# Ranking antibody variants against defensin-like protein 242

The starting design is an antibody Fv whose VH loops rest on a partly hydrophobic surface of Arabidopsis thaliana defensin-like protein 242, with support from VL. Every structure and binding outcome here is computed, not measured.

Target: HEEPKVAPTEELMFAPSNQPRYCRSRQVFDGSCTDRGTPRTTCFLDFLGARSASEMPKNCDCTPQPNNKRLCECSVICTDCCVKN

Starting design: VH: QVQLVQSGAEVKKPGASVKVSCKASGYTSDYYFSNWMRQAPGQGLEWMGWITSYPGVGKYADKFQGRVTFTLDTSISTAYMELSRLRSDDTAVYYCARLNPFAKGLGYWGQGTLVTVSS VL: DVVMTQSPLSLPVTLGQPASISCRSSQSLLNSNGNNLLHWYLQKPGQSPQLLIYKASNRASGVPDRFSGSGSGTDFTLKISRVEAEDVGVYYCMQNLRISNTFGQGTKLEIK

Modelled complex:
């Protein structure tokens, strides 16, 4: 029983039935949650700078960490578009 | 099925400003990156920057920092690029484009807007 | 900034023959998910650019299968197996791995 893989097309990304799927992603950065504005904006800018802007991050949360670090968690568009049976 | 339609050609004098519009039609997401490029006559494509529909953050290429402003009116699905203190070497065709989230490339382009700067 | 270098800049090709365009980046274009954020665009005479190949090797919708992309990291190639008259135009590679995007200089393909 082979699992089907379905790759989205450009057209499918903009139909209501084919809205992008978002996944949570976490990454630790140096500094506090307010270094670049609000905690949300700080982590949003972190993801744009250290990751790819083409991941289109949104809804970022920031959690202070030990040793002057911050844990950023944002929603990014999932690259895995195929579903196993 | 997304279409980007840009405002018409403009003729400007050095020192003036220009504002180019880019209206999206068809079904589109409310979260998008609107990109701007230009192309001088006989030259290659040059990236000017992008702006996000949320939270409205923009990134400008260093060459244009301080002279270019991107804005969005999301209620009418329209992006704007304003370039100030124009000089003759700003003569170019200006393009808007949108990132396709799955392809991660610029999948949708406007038709281009010729801006001519001459004294 | 990531510098993108295309070769050749001018590519005269006999109709029906293969063509190959190289693009080299000054930094690796692999993202953390294993995707190469390198894209190819075709600008036909008098037209806006159009997306041809995305993420190094994937054809955009409506692009004929005679076009193929390959490569990873810093070295990428666009190939046309049999050039047709409608393939005339300027081909650009572009990276958007980093927050600032960069285009190559362009390769003008002409029928000789």
């Amino acid at each position: 029983h082979e699992e089907p893989k379905v790759a989205p097309t450009e057209e499918l990304m903009f139909a209501p039935s084919n809205q992008p799927r978002y996944c949570r992603s976490r990454q630790v950065f140096d500094g506090s949650c307010t270094d670049r504005g609000t905690p949300r904006t700080t982590c949003f800018l972190d993801f744009l700078g250290a990751r790819s802007a083409s991941e289109m991050p949104k809804n970022c949360d920031c959690t202070p960490q030990p040793n002057n670090k911050r844990l950023c968690e944002c929603s990014v568009i999932c690259t895995d578009c195929c579903v196993k049976n | 099925q997304v279409q980007l339609v840009q405002s018409g050609a403009e003729v400007k004098k050095p020192g003036a400003s220009v504002k180019v519009s880019c209206k999206a039609s068809g079904y589109t997401s409310d979260y998008y990156f609107s990109n701007w490029m230009r192309q001088a006559p006989g030259q290659g494509l040059e990236w000017m920057g992008w702006i996000t529909s949320y939270p409205g953050v923009g990134k400008y290429a260093d060459k244009f920092q301080g002279r270019v402003t991107f804005t969005l009116d999301t209620s009418i699905s329209t992006a704007y690029m304003e370039l100030s203190r124009l000089r003759s070497d700003d003569t170019a065709v200006y393009y808007c484009a949108r990132l396709n989230p799955f392809a991660k490339g610029l999948g949708y382009w406007g038709q281009g807007t010729l801006v001519t700067v001459s004294s | 900034d990531v510098v993108m270098t295309q070769s050749p800049l001018s590519l005269p090709v006999t109709l029906g023959q293969p063509a190959s365009i190289s693009c080299r980046s000054s930094q690796s274009l692999l993202n953390s998910n294993g995707n190469n954020l390198l894209h190819w665009y075709l600008q036909k005479p008098g037209q806006s650019p159009q997306l041809l190949i995305y993420k190094a090797s994937n054809r955009a919708s409506g692009v004929p299968d005679r076009f193929s992309g390959s490569g990873s990291g810093t070295d990428f190639t666009l190939k046309i197996s049999r050039v047709e008259a409608e393939d005339v135009g300027v081909y650009y590679c572009m990276q958007n791995l980093r927050i600032s995007n960069t285009f190559g200089q362009g390769t003008k393909l002409e029928i000789k």

Numbering is sequential along each chain. Binder residues are marked VH or VL; unmarked residues are the target's.

Initially, VH Y31 hydrogen-bonds to the backbone of M56 and P57, VH F33 and VH W50 cover L48 and A53, and VH P55 and VH V57 meet helical F44. Each candidate modifies the template, meaning the best design so far.

## 1. VH P101V, VL N96L

Problem: Is this variant a stronger binder?

Solution: No, it is predicted to bind about as well. In CDR-H3, valine keeps proline's M56 contact and adds E10 and I77 as the pose shifts, while CDR-L3 loses a backbone hydrogen bond to S52. Gains and losses may cancel.

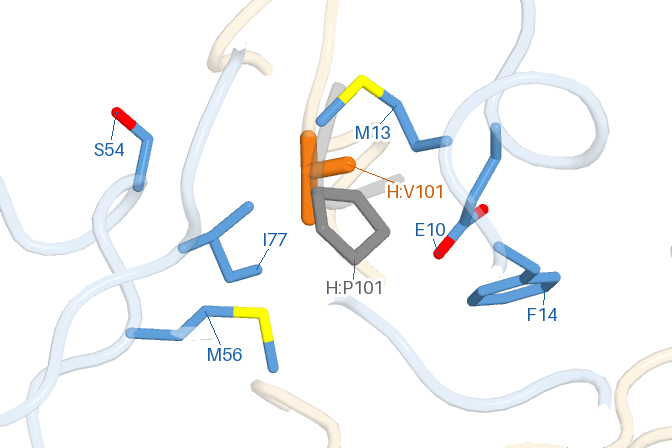
VH P101V near E10, M56 and I77, with the old side chain gray, the new orange and target residues blue. Here and below, any dashes link polar atoms that lie close in one sampled model; a bond that most other predictions lack is treated as absent in the text.

## 2. VH Y31I, VH P101Y

Problem: Is this pair neutral for binding?

Solution: No, it is predicted to be severely detrimental. No reliable pose emerges. Removing the CDR-H1 tyrosine may loosen the hold on M56 through K58, or the new CDR-H3 ring may crowd M56.

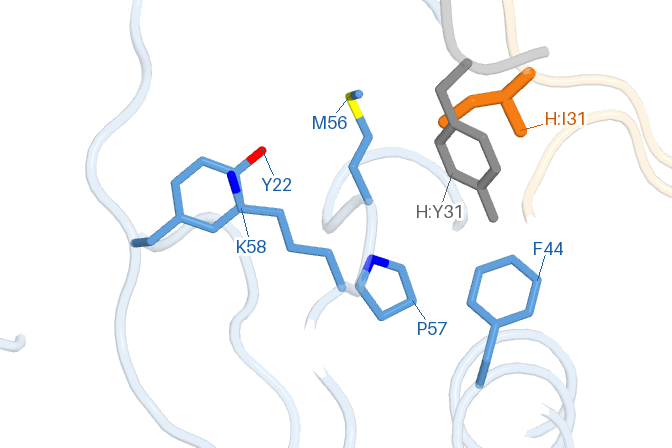
VH Y31I with M56, P57 and K58.

## 3. VH Y27D, VH Y108L, VL S61R

Problem: Do these substitutions weaken or strengthen the grip?

Solution: They weaken the predicted grip. Of the original residues, only VH Y27 has a steady contact, a hydrogen bond to Q19. The new pose is too uncertain to explain the decline.

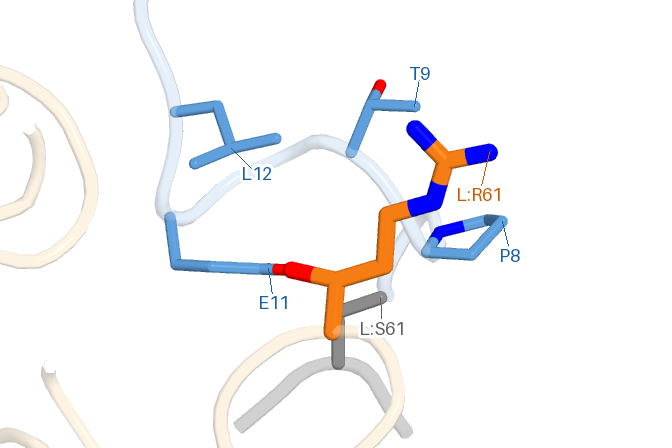
VL S61R with P8, T9, E11 and L12.

## 4. VH W50Y, VH F102K

Problem: Is binding preserved, improved or reduced?

Solution: Predicted binding is sharply reduced, with no dependable pose. The tryptophan covers L48 and A53, and the phenylalanine meets M13. A smaller ring and a charged chain may replace that hydrophobic packing poorly.

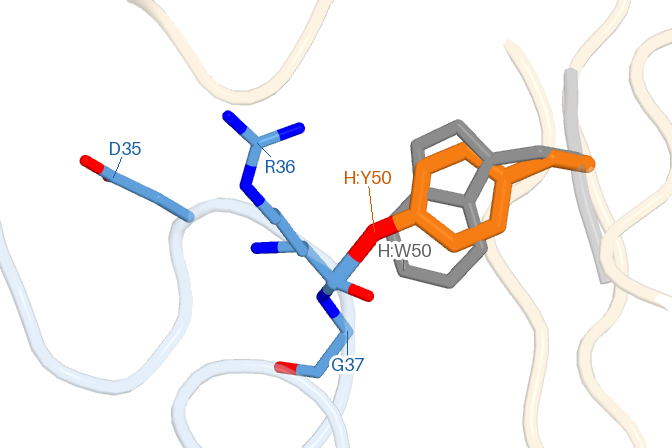
VH W50Y with D35, R36 and G37, the old binder laid onto the new pose.

## 5. VH V57I, VL I99A, VL N101D

Problem: Is this candidate better, worse or the same as the template?

Solution: About the same, by prediction. Isoleucine adds L45 to valine's F44 contact, alanine still meets L48, and aspartate makes no steady contact. The shifted pose loses hydrogen bonds to Q19, R40 and M56, perhaps offsetting the added packing.

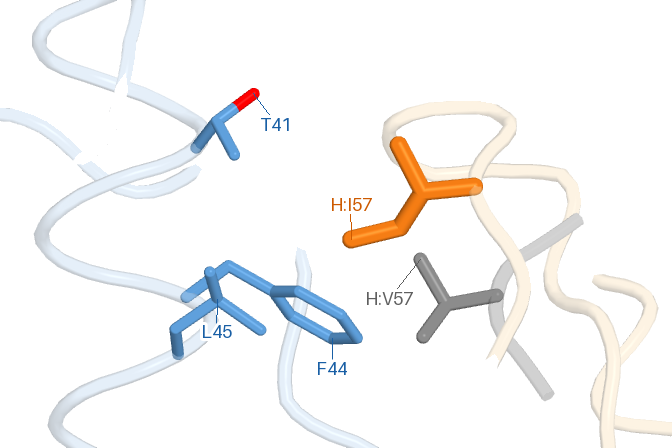
VH V57I with T41, F44 and L45.

## 6. VH Y27D, VH W50M

Problem: Does this pair improve binding?

Solution: Yes, predicted binding improves, and this becomes the template. Aspartate gives up the Q19 hydrogen bond, and methionine only grazes L48 and A53, but the pose shifts and VH T52 reaches F44. Flexible methionine may permit better seating, though neither substitution is tested alone.

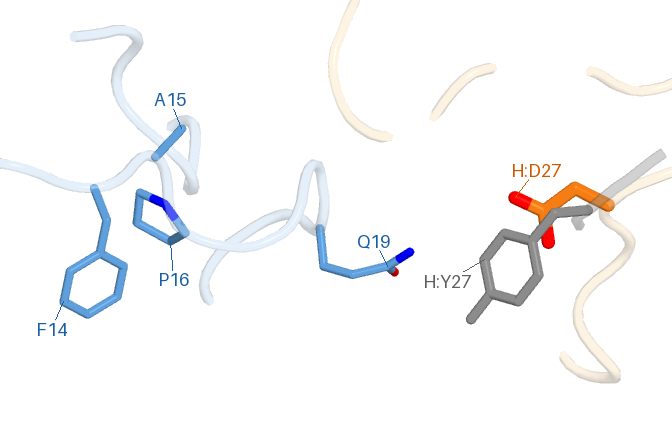
VH Y27D with F14, P16 and Q19.

## 7. VH P55L, VH V57I

Problem: Is this variant a stronger binder?

Solution: Yes, it is predicted to be stronger, and both CDR-H2 substitutions carry forward. Leucine adds R40 to proline's F44 contact; isoleucine keeps F44 but loses L45. VH Y54 trades its R40 hydrogen bond for one to the N59 backbone and settles against F44 and K58. The larger aliphatic chains plausibly help enclose F44.

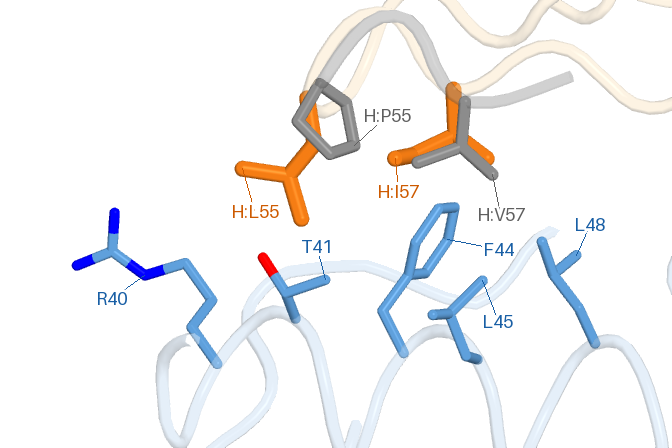
VH P55L and VH V57I with R40, F44 and L45.

## 8. VH L55W, VH F102W

Problem: Are these substitutions neutral for binding?

Solution: No, the modelled effect is strongly detrimental. VH W55 loses leucine's R40 and F44 contacts and merely brushes T41, while VH W102 still lies along N18 through P20. VH T52 also leaves F44, suggesting that extra bulk unseats CDR-H2.

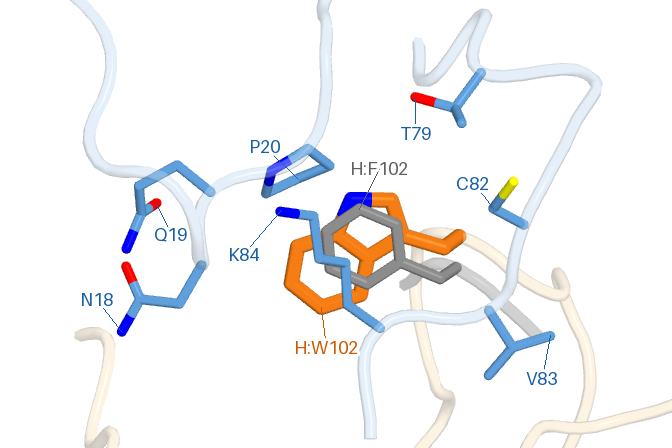
VH F102W with N18, Q19, P20 and K84.

## 9. VH T52F, VH Y54E

Problem: Does this pair weaken or strengthen the grip?

Solution: It weakens the computed grip. Phenylalanine keeps F44 and reaches L48, which VH F33 loses. Glutamate forms a salt bridge with R40 but drops tyrosine's hydrogen bond to the C60 backbone. The charge pairing apparently cannot repay the losses.

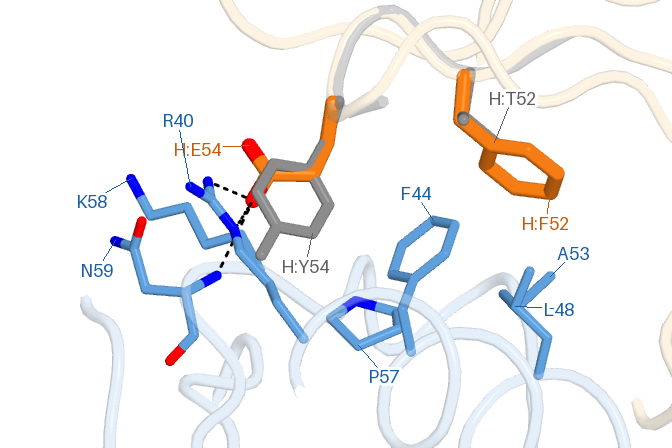
VH T52F and VH Y54E with R40, F44, L48 and N59.

## 10. VH N100S, VH K104G, VL N31S

Problem: Is binding preserved, improved or reduced?

Solution: It is predicted to be preserved. Serine in CDR-H3 loses a faint V83 contact, glycine skims S54 much as lysine does, and VL position 31 stays unengaged. These side chains probably contribute little directly.

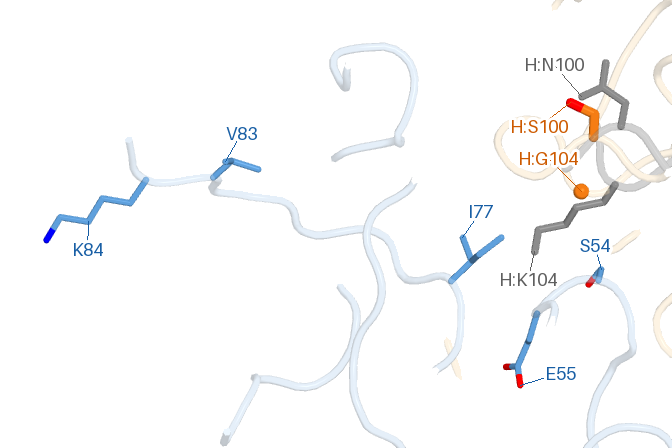
VH N100S and VH K104G with S54, E55 and V83.

## 11. VH D27Y, VH K104G

Problem: Is this candidate better, worse or the same as the template?

Solution: Its expected binding is about the same. Unlike aspartate, tyrosine reaches M13 and F14, while glycine sheds only marginal contacts. The shifted pose costs VH Y54 its C60 hydrogen bond, possibly cancelling the gain.

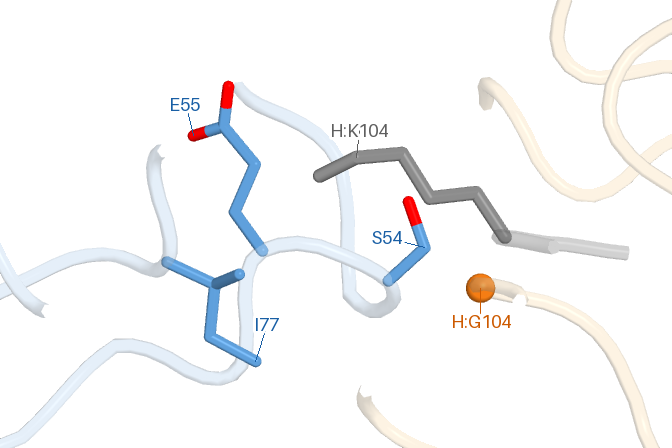
VH K104G with S54, E55 and I77.

## 12. VH L99I, VH K104G, VL N31S

Problem: Do these substitutions improve binding?

Solution: Yes, slightly, in the prediction, and all three enter the template. In CDR-H3, isoleucine keeps M56 but releases S54. VH F33 gains P57, and VL K55 loses its salt bridge with D80. Candidate 10 shares the other two substitutions, hinting that isoleucine's branching suits the space beside M56.

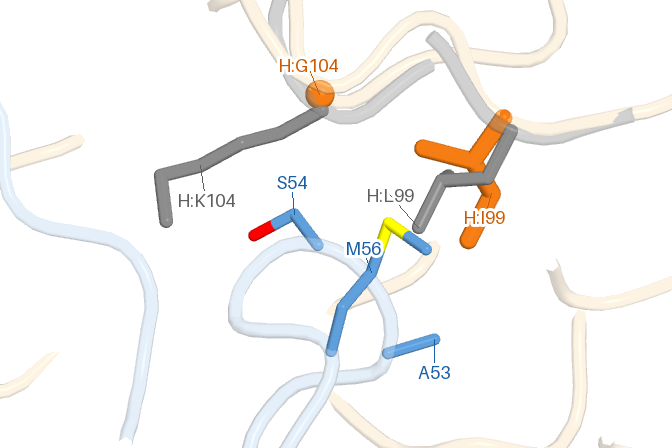
VH L99I and VH K104G with A53, S54 and M56, the old binder laid onto the new pose.

## 13. VH I57K, VH P101L

Problem: Is this variant a stronger binder?

Solution: No, it is predicted to be far weaker, and its placement is unresolved. Lysine puts charge where isoleucine covers hydrophobic F44 and L45, and leucine replaces a rigid proline against P20. Either could disrupt the fit.

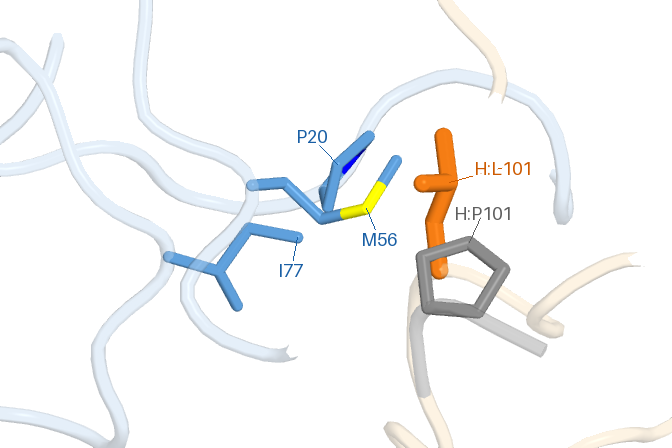
VH P101L with P20, M56 and I77.

## 14. VH D27Y, VH G105A, VL I99A

Problem: Is this combination neutral for binding?

Solution: Yes, it is computed to be roughly neutral. Neither VH position engages the target before or after. In CDR-L3, alanine sits against L48, which isoleucine only grazes, and forms a hydrogen bond between their backbones. These added contacts bring no clear advantage.

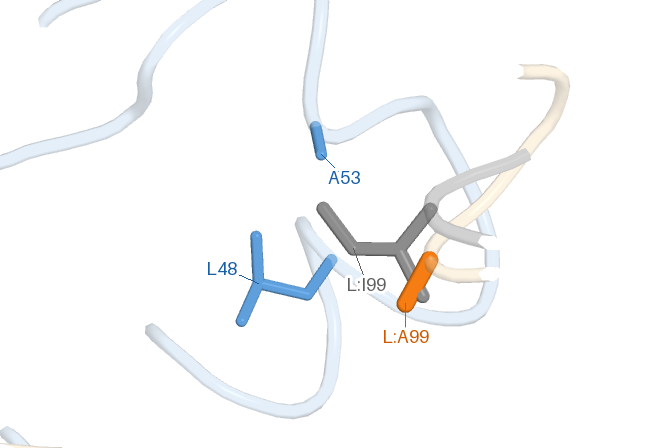
VL I99A with L48 and A53.

## 15. VH Y31W, VH L55F

Problem: Does this pair weaken or strengthen the grip?

Solution: The modelled grip weakens. Tryptophan gains F44 but loses Y22 and the hydrogen bond to the P57 backbone. Phenylalanine keeps R40 without F44, and VH Y54 loses its N59 hydrogen bond. Larger rings may spoil alignment with the target's backbone.

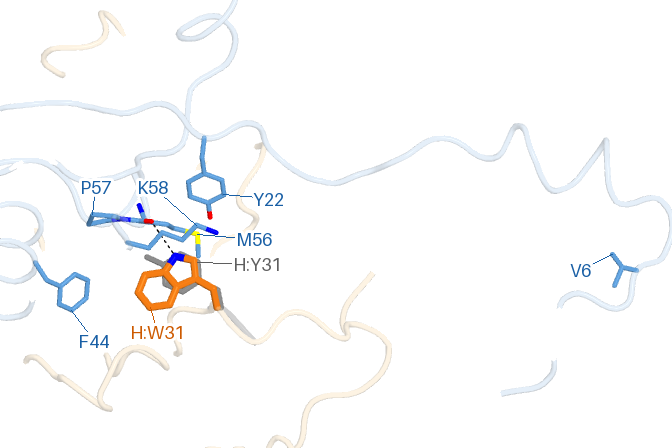
VH Y31W with Y22, F44, M56 and P57.

## 16. VH Y54Q, VH F102S

Problem: Is binding preserved, improved or reduced?

Solution: Expected binding is greatly reduced. Glutamine only brushes K58 and N59, giving up tyrosine's F44 packing and backbone hydrogen bonds. Serine leaves N18 through P20. Removing aromatic surface from two separate patches probably explains the drop.

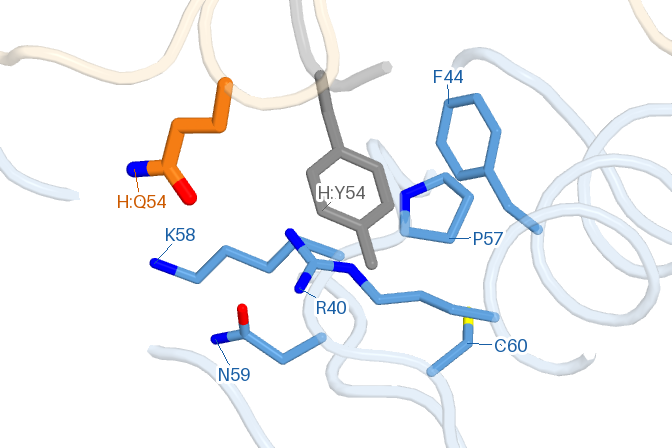
VH Y54Q with F44, K58, N59 and C60.

## 17. VH D30A, VH Y54M

Problem: Is this candidate better, worse or the same as the template?

Solution: Worse, by prediction. VH position 30 has no steady contact either way, while methionine retains none of tyrosine's contacts with F44 or K58 through C60. Hydrophobicity alone seems insufficient here.

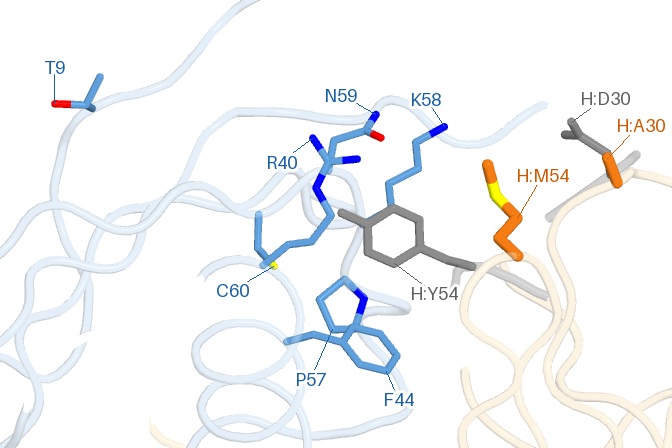
VH D30A and VH Y54M with F44, K58 and N59.

## 18. VH Y54Q, VH L55W, VL L37H

Problem: Do these substitutions improve binding?

Solution: No, predicted binding is much worse. In CDR-L1, histidine replaces leucine's S54 packing with hydrogen bonds to S52 and S54. Tryptophan retains R40 and F44, but glutamine scarcely reaches F44 and K58. The new polar contacts apparently cannot make up for an altered CDR-H2.

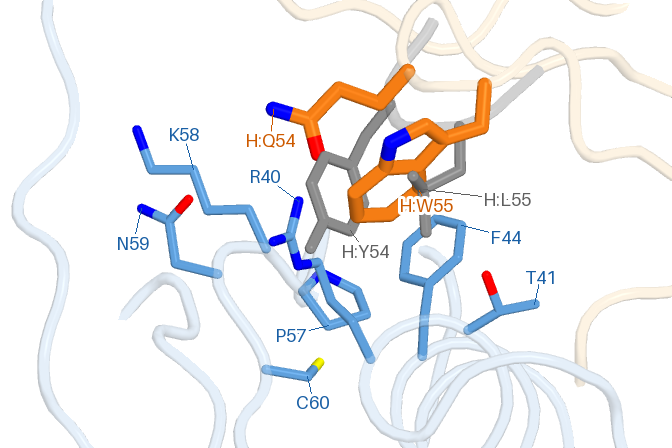
VH Y54Q and VH L55W with R40, F44 and K58.

## 19. VH D27Y, VH Y32T, VH N100D

Problem: Is this variant a stronger binder?

Solution: No, it is predicted to be weaker. The new tyrosine grazes Q19, threonine skims M56 like its predecessor, and VH position 100 stays unengaged. The harm may be indirect, since VH F102 loses Q19 and P20 and VH Y31 loses Y22.

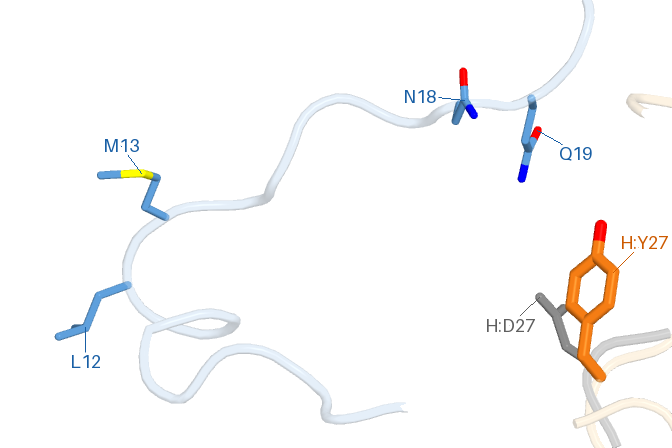
VH D27Y with M13, N18 and Q19.

## The best design and what the target wants

Candidate 12 ranks highest, far above the start, with a moderately confident predicted interface. It carries VH Y27D, VH W50M, VH P55L, VH V57I, VH L99I, VH K104G and VL N31S.

Final design: VH: QVQLVQSGAEVKKPGASVKVSCKASGDTSDYYFSNWMRQAPGQGLEWMGMITSYLGIGKYADKFQGRVTFTLDTSISTAYMELSRLRSDDTAVYYCARINPFAGGLGYWGQGTLVTVSS VL: DVVMTQSPLSLPVTLGQPASISCRSSQSLLSSNGNNLLHWYLQKPGQSPQLLIYKASNRASGVPDRFSGSGSGTDFTLKISRVEAEDVGVYYCMQNLRISNTFGQGTKLEIK

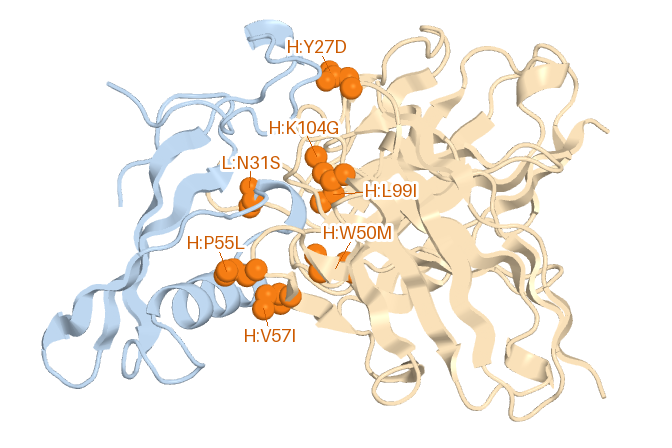
The final complex, with the target pale blue, the binder pale orange and side chains that differ from the start as orange spheres.

The predictions favor tyrosines at VH 31 and VH 54, which combine packing with hydrogen bonds to the target's backbone between M56 and C60. Around F44, they favor threonine at VH 52 and medium aliphatic chains at VH 55 and VH 57. VH F33 and VH I99 cover M56, while VH P101 and VH F102 meet the patch around P20. VL adds support through VL L37 against S54 and a backbone hydrogen bond from VL N96 to S52.

Because substitutions come in groups, individual preferences remain inferences. Still, the predictions argue against replacing either tyrosine or VH F102, placing large rings at VH 55, or putting lysine at VH 57. They favor keeping this core seated over adding contacts at its edges.